# Mutating a minibinder against ribosome maturation factor RimM

The target was ribosome maturation factor RimM from Pseudomonadota.

Target sequence: MEDRLILMGVIGKPHGVRGQVRVHAYGEEPDLLSQHVLVDAKGRHFALDWAHDNVAWISTVEGSTRTRITDRDIAARLTNVELFLPRSVLPETEEEEFYLADLIGLNAQDEQGQVLGKIGNVLDYGAGASLELTPGGLLIPFTRACVPVVKLADGYVVVNPPLEIEAKDDTANTEEPSL

Starting minibinder: GIRIEFNLKKFYENPIAYIEDLMKLYEKTKDEKFKIQINVLIVKVMKMAPENGMYDEFFELKKSVKKFFASQ

The two are predicted to dock like this:
Amino acid sequence: MEDRLILMGVIGKPHGVRGQVRVHAYGEEPDLLSQHVLVDAKGRHFALDWAHDNVAWISTVEGSTRTRITDRDIAARLTNVELFLPRSVLPETEEEEFYLADLIGLNAQDEQGQVLGKIGNVLDYGAGASLELTPGGLLIPFTRACVPVVKLADGYVVVNPPLEIEAKDDTANTEEPSL
Amino acid sequence: GIRIEFNLKKFYENPIAYIEDLMKLYEKTKDEKFKIQINVLIVKVMKMAPENGMYDEFFELKKSVKKFFASQ
């Protein structure tokens, strides 16, 4: 059983000219990002040292070697890189709690028991968490209405996916009339 | 199921403004359908960020959306 990677943050634009970058940390414990070696989607390894606020130094990690990025142009190439930690390094959950990332790999089924897919990712971009199903990329907001039941020990969740409906006329659902 | 109506043409033309308009609608109505719409659409916007080279602009939108919902 492989240790799952949990999305912990993302690198933003360079800050200043010395190679620092902005980092958006997810969750309530940003210090975790500085306490462990981070991995991106390509398998590259990084170490992060917080400087102030959401600004950090980033180092590349290869074996035992850590090389700090001090060039703004190199730092700029890291913009949008997502940073992950292995689930095993995260603090253990308290009683009856779970990380949303622990849902990855579970079956998502409708209320009739039909499997719609597996949870491939958990995303949160500011409006609450969403489950992304695989295959197909169906998005399920993690709300009581859209995910009424979580059966983590039984390996599934029950979902009511939102039904996306494109507007019938360009003018019907906008403030501006169609051209 | 929950029905989400949206205008793909208007969304594609200016995704940030589209989401900001939805936040105004949520603020005025408190209708949860708009929060669900924002939730779905902000994922779509963030997936566009690497292709468009606009990640920091979209990240600022994410911060704004998070702050907005925290204040509701």

All structures and mutational effects described here were computed, and none was measured by experiment.

## Round 1: E5K

E5K reversed a charge on the binder's first strand. Glu5 had no partner that could be assigned, because the model could not place the starting design on RimM with confidence. The mutant ranked worse. Its placement was just as uncertain, so there were no contacts to explain the difference.

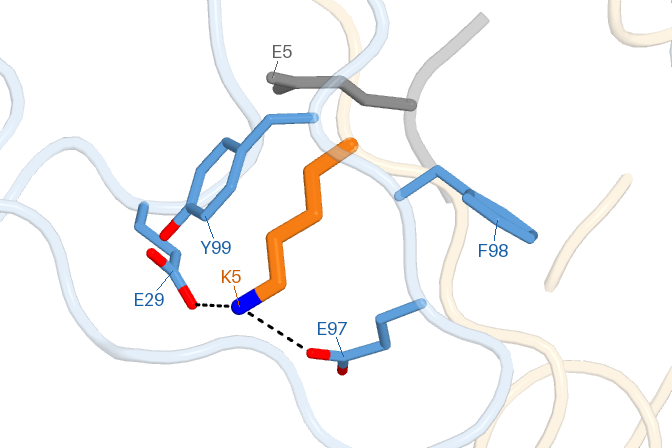
E5K near target Glu29, Glu97, Phe98 and Tyr99, with the old binder laid onto the new pose; the old side chain is gray, the new one orange and the target's residues blue. Each close-up shows one of several predicted models, with close polar atoms joined by dashes; a bond that most other predictions lack is treated as absent in the text.

## Round 2: N39F and V65H

N39F put an aromatic ring on binder helix 3, and V65H put an imidazole on helix 4. Neither original residue had a known partner. The double mutant was a poorer predicted binder than the starting design. It too lacked a reliable pose, and the two mutations could not be judged separately.

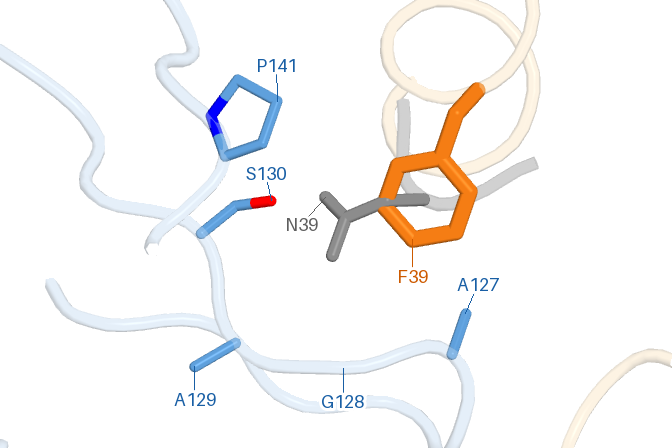
N39F with target Ala127, Gly128, Ala129, Ser130 and Pro141.

## Round 3: V40T

V40T swapped a methyl for a hydroxyl on binder helix 3, where Val40 had no established contacts. This underperformed in silico. With the docking still unresolved, no structural reason could be given, and the starting design remained the parent sequence.

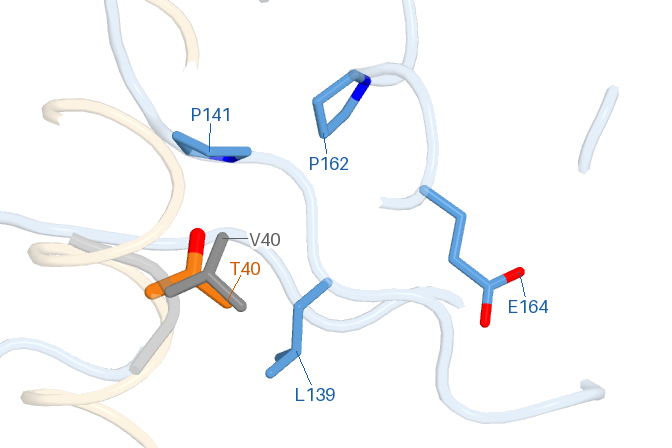
V40T with target Leu139, Pro141, Pro162 and Glu164.

## Round 4: E5Y and L8K

E5Y replaced the binder's strand glutamate with an aromatic residue, while L8K introduced a charge in helix 1. Neither Glu5 nor Leu8 had a defined partner. Together the mutations were predicted to strengthen binding greatly, and both entered the parent sequence.

The binder now docked convincingly. Tyr5 lay against target Ile165, whereas Lys8 made no consistent contact with RimM. A broad ring covering a branched hydrophobic residue is a plausible way to stabilize neighboring strands, although this round alone could not divide the credit between the mutations.

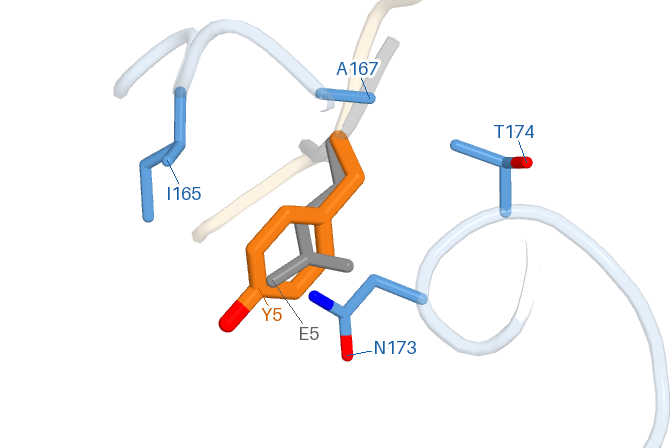
E5Y with target Ile165, Ala167, Asn173 and Thr174.

## Round 5: F69L

F69L shrank a residue on binder helix 4 that rested against target Ala127. By the model, the variant was less likely to bind, and Phe69 stayed.

Leu69 still reached Ala127, but binder Ile38 lost touch with that residue, and binder Val65 came away from both Gly126 and Ala127. The larger ring probably helped hold a hydrophobic cluster around this target loop, whose tiny side chains leave the binder to supply most of the bulk.

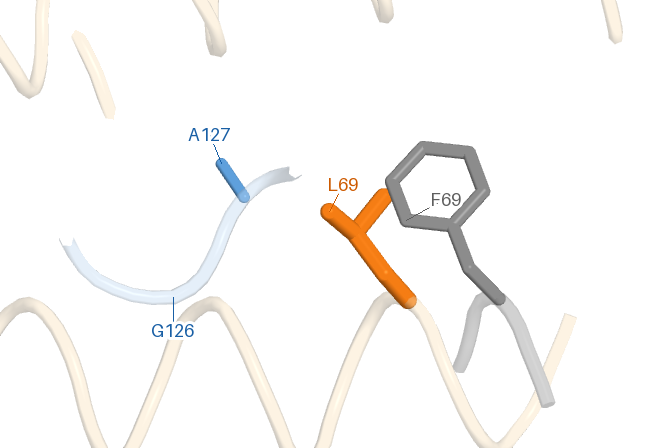
F69L with target Gly126 and Ala127.

## Round 6: K10Y and K44M

K10Y and K44M each removed a positive charge from the binder. Lys10, in helix 1, had no persistent target contact, and Lys44, in helix 3, only grazed target Glu164. The pair ranked far worse and was dropped.

The model could no longer settle on a pose. Losing the attraction between Lys44 and Glu164 may have contributed, but so slight a contact hardly explained the collapse, and Tyr10 could equally have been responsible.

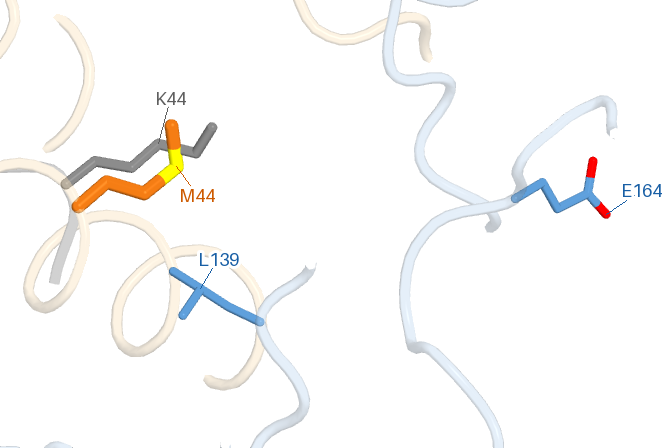
K44M with target Leu139 and Glu164.

## Round 7: M46E

On binder helix 3, Met46 leaned against target Tyr125, and M46E put a carboxylate in its place. The mutation was predicted to weaken binding.

Glu46 still met Tyr125, but the surrounding interface rearranged. Binder Ile36 lost target Cys146 and Pro162, and binder Asn39 lost its packing against Pro141. New contacts from binder Ile2, Lys8 and Leu22 to target Cys146, Glu166 and Asn173, respectively, did not make up the difference. A charged group was probably a less suitable neighbor for the ring than methionine's thioether.

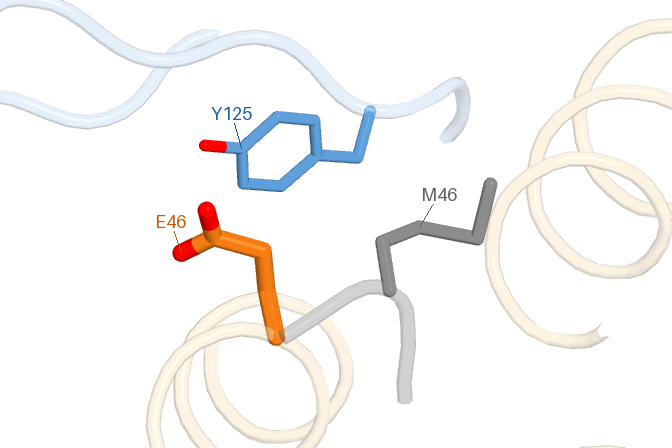
M46E with target Tyr125.

## Round 8: M46L

M46L changed the same binder residue beside target Tyr125, keeping it hydrophobic but adding a branch. This variant also underperformed in silico, so the parent sequence kept methionine.

Leu46 retained the Tyr125 contact, and nothing else changed to account for the decline. Taken with the glutamate result, this suggested that hydrophobicity alone was insufficient and that methionine's length, flexibility and polarizable sulfur suited the ring.

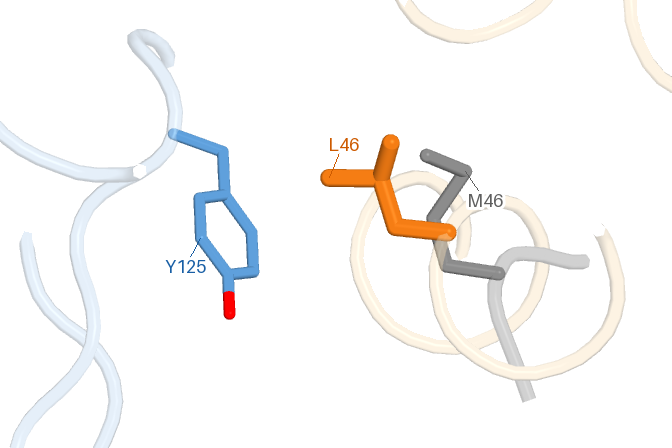
M46L with target Tyr125.

## Round 9: I2F and K10L

I2F enlarged a binder strand residue that touched target Ala145 and shared a backbone hydrogen bond with Leu163. K10L replaced the helix 1 lysine, which had no lasting partner. The result was a poorer predicted binder, and neither mutation was kept.

Phe2 preserved both interactions, Leu10 brushed target Asn173, and binder Tyr18 gained a contact with Thr174. None of this explained the decline. Both variants lacking Lys10 had fared badly, but each carried a second mutation.

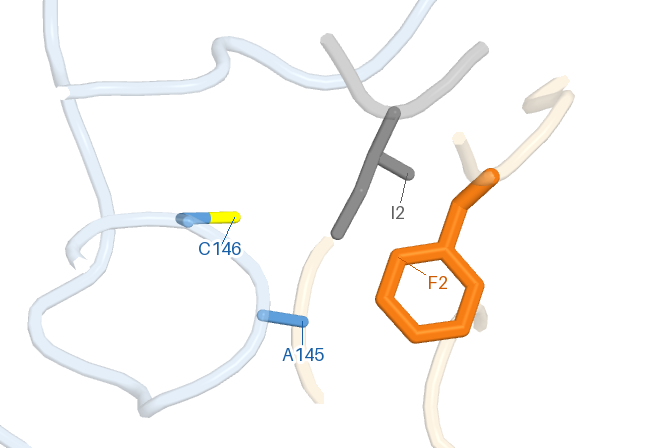
I2F with target Ala145 and Cys146.

## Round 10: Y5T

Y5T replaced the binder ring lying over target Ile165 with a small residue that favors strands. The mutant was far less likely to bind, by the model, and Tyr5 was retained.

The pose became uncertain again even though Lys8 was still present, so the lysine could not sustain docking without the tyrosine. Glutamate, lysine and threonine at position 5 had all left the binder unplaced, which pointed to a need for a broad surface against Ile165.

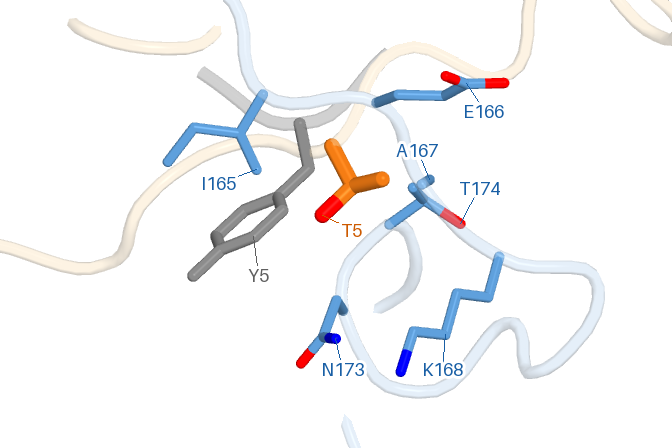
Y5T with target Ile165, Glu166, Ala167, Lys168, Asn173 and Thr174, the variant being laid onto the earlier design's pose.

## Round 11: P50K

Binder Pro50, in helix 3, sat against target Asn80, and P50K exchanged it for a long, basic side chain. This outperformed the parent sequence in silico and was carried forward.

Lys50 lay along target Glu82 and formed a salt bridge with it. Elsewhere, binder Asn7 reached target Ala167, Met46 reached Tyr26 and Asp56 hydrogen-bonded to His24, while Ile36 lost Cys146. The complementary charge was the likeliest reason for the gain, though removing proline may also have relaxed the helix.

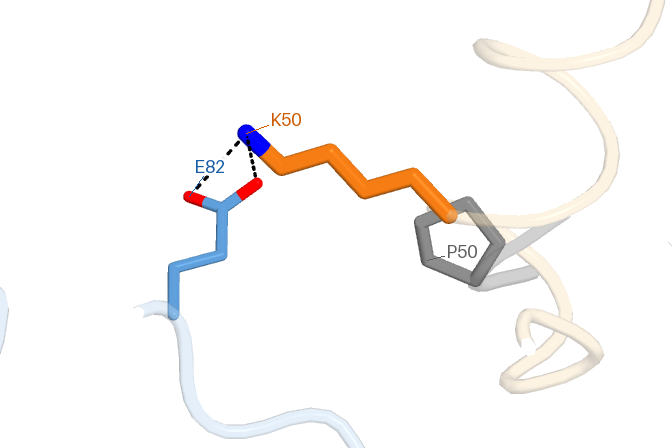
P50K with target Glu82, the old binder being laid onto the new pose.

## Round 12: Y55F

Y55F removed the hydroxyl from a tyrosine on binder helix 4 that contacted target Val10 and Asn80 and hydrogen-bonded to Glu82. The variant ranked about the same, and the parent sequence was left unchanged.

Phe55 kept the Val10 and Asn80 contacts without the hydrogen bond, and binder Met46 slipped away from target Tyr26. The hydroxyl apparently added little, perhaps because water could satisfy Glu82 about as well.

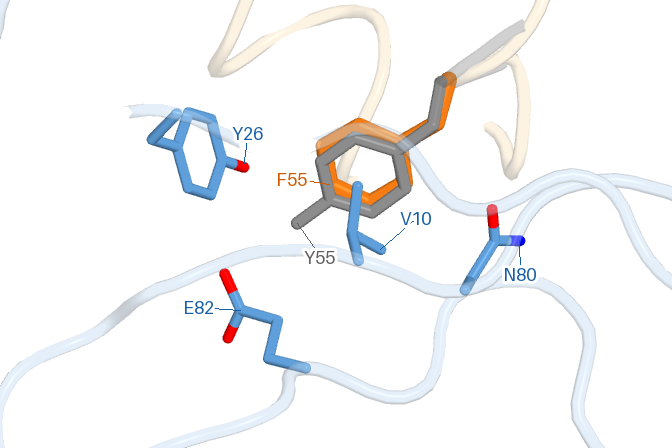
Y55F with target Val10, Tyr26, Asn80 and Glu82.

## Round 13: N39H

N39H altered a well-connected residue on binder helix 3. Asn39 hydrogen-bonded to target Ser130 and to the backbone of Ala127, Gly128 and Ala129, and it touched Pro141. The mutation was predicted to strengthen binding and joined the parent sequence.

His39 kept all these partners and also pressed against Ala127 and Gly128. The imidazole probably helped by filling more space while still satisfying the loop's exposed backbone. Phenylalanine, tried in round 2, could not offer such hydrogen bonds, though that comparison involved another mutation and an undocked parent.

The binder's first strand also adjusted. Gly1 and Ile2 engaged target Asn160, and Ile2 formed a backbone hydrogen bond with Pro161. Packing was lost between binder Ile2 and target Ala145, Arg3 and Leu163, and Ile4 and Glu164.

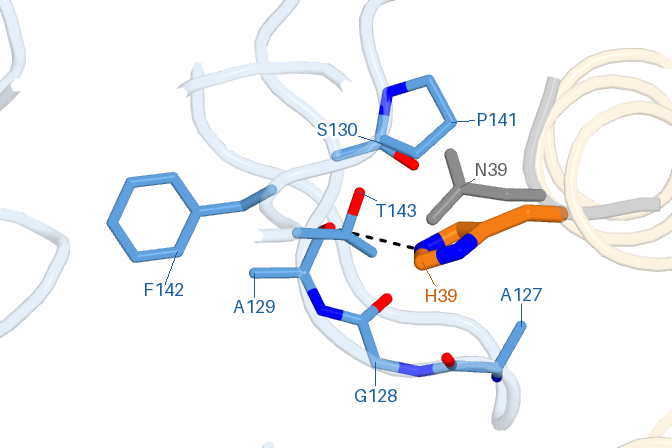
N39H with target Ala127, Gly128, Ala129, Ser130, Pro141, Phe142 and Thr143.

## Round 14: G1I and V40M

G1I added bulk at the binder's N terminus, where the Gly1 backbone hydrogen-bonded to target Asn160. V40M lengthened a helix 3 residue nestled against target Leu139 and Pro141. The combination was a much poorer predicted binder and was discarded.

Ile1 only skimmed target Leu163, and Met40 traded Leu139 for Pro162 while keeping Pro141. Binder Ile4 gained Pro162, but Ile2 lost Asn160 and its hydrogen bond to Pro161, and Ile36 lost Cys146. Either larger side chain could have pried the start of the strand loose.

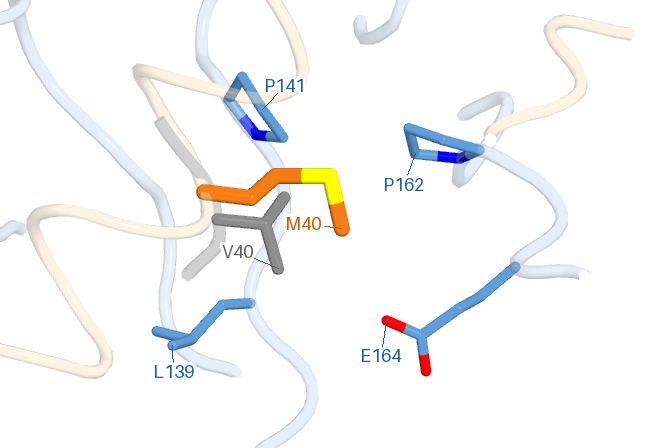
V40M with target Leu139, Pro141, Pro162 and Glu164.

## Round 15: Y18L and M46F

Y18L replaced a residue on binder helix 2 that made glancing contact with target Thr174. M46F put a ring in place of the methionine against target Tyr125. The double mutant ranked far worse, and the parent sequence stood.

Leu18 had no stable partner. Phe46 still touched Tyr125, but the binder shifted, and Gly1 and Ile2 lost their hold on target Asn160 and Pro161. A rigid ring fitting poorly would agree with the earlier preference for methionine, although Y18L may have shared the blame.

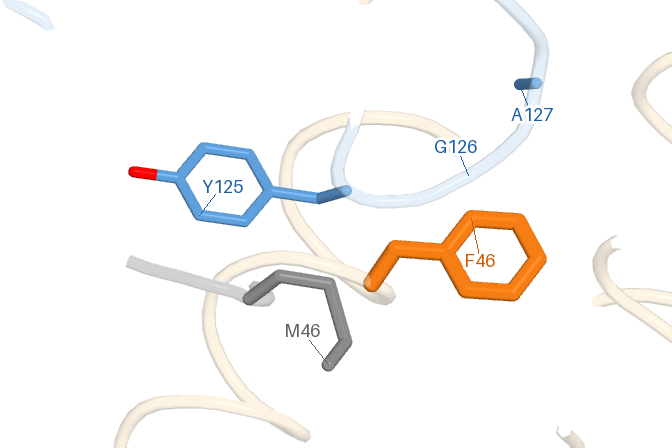
M46F with target Tyr125, Gly126 and Ala127.

## The resulting design

The best design came from round 13 and carried E5Y, L8K, N39H and P50K. It ranked far better than the start and had a confidently predicted interface.

Final sequence: GIRIYFNKKKFYENPIAYIEDLMKLYEKTKDEKFKIQIHVLIVKVMKMAKENGMYDEFFELKKSVKKFFASQ

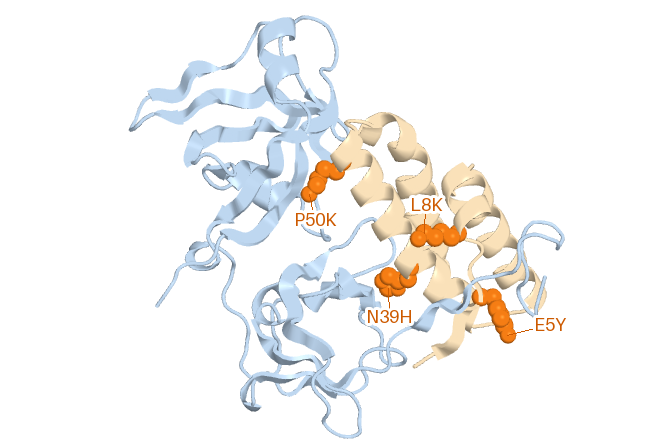
The final complex, with the target pale blue, the binder pale orange and the side chains that differ from the start shown as orange spheres.

## What the predictions favored against RimM

The predictions favored a binder strand paired with the target's Pro161 to Ala167 segment through the backbones of Ile2, Ile4 and Phe6. A large aromatic residue at binder position 5, covering target Ile165, had the clearest support.

On helix 3, they favored a ring capable of hydrogen bonding at position 39, facing target Ala127 to Ser130, and a flexible methionine at 46 against Tyr125. Compact Val40 fitted against target Leu139 and Pro141, though its role was never isolated in a docked design. Lysine at 50 suited target Glu82. Binder Lys44 and Lys47 also formed modelled salt bridges, with Glu164 and Glu132, but were not tested individually.

On helix 4, phenylalanine was preferred at 69 beside target Ala127, while either tyrosine or phenylalanine served at 55 against Val10. Binder Asp56 and Glu57 complemented target Lys13, although neither was varied.

The predictions argued against a small or charged residue at 5, glutamate or leucine at 46, and shrinking the ring at 69. More tentatively, since the evidence came from paired mutations, they discouraged adding bulk at 1 and 40 or removing the lysines at 10 and 44.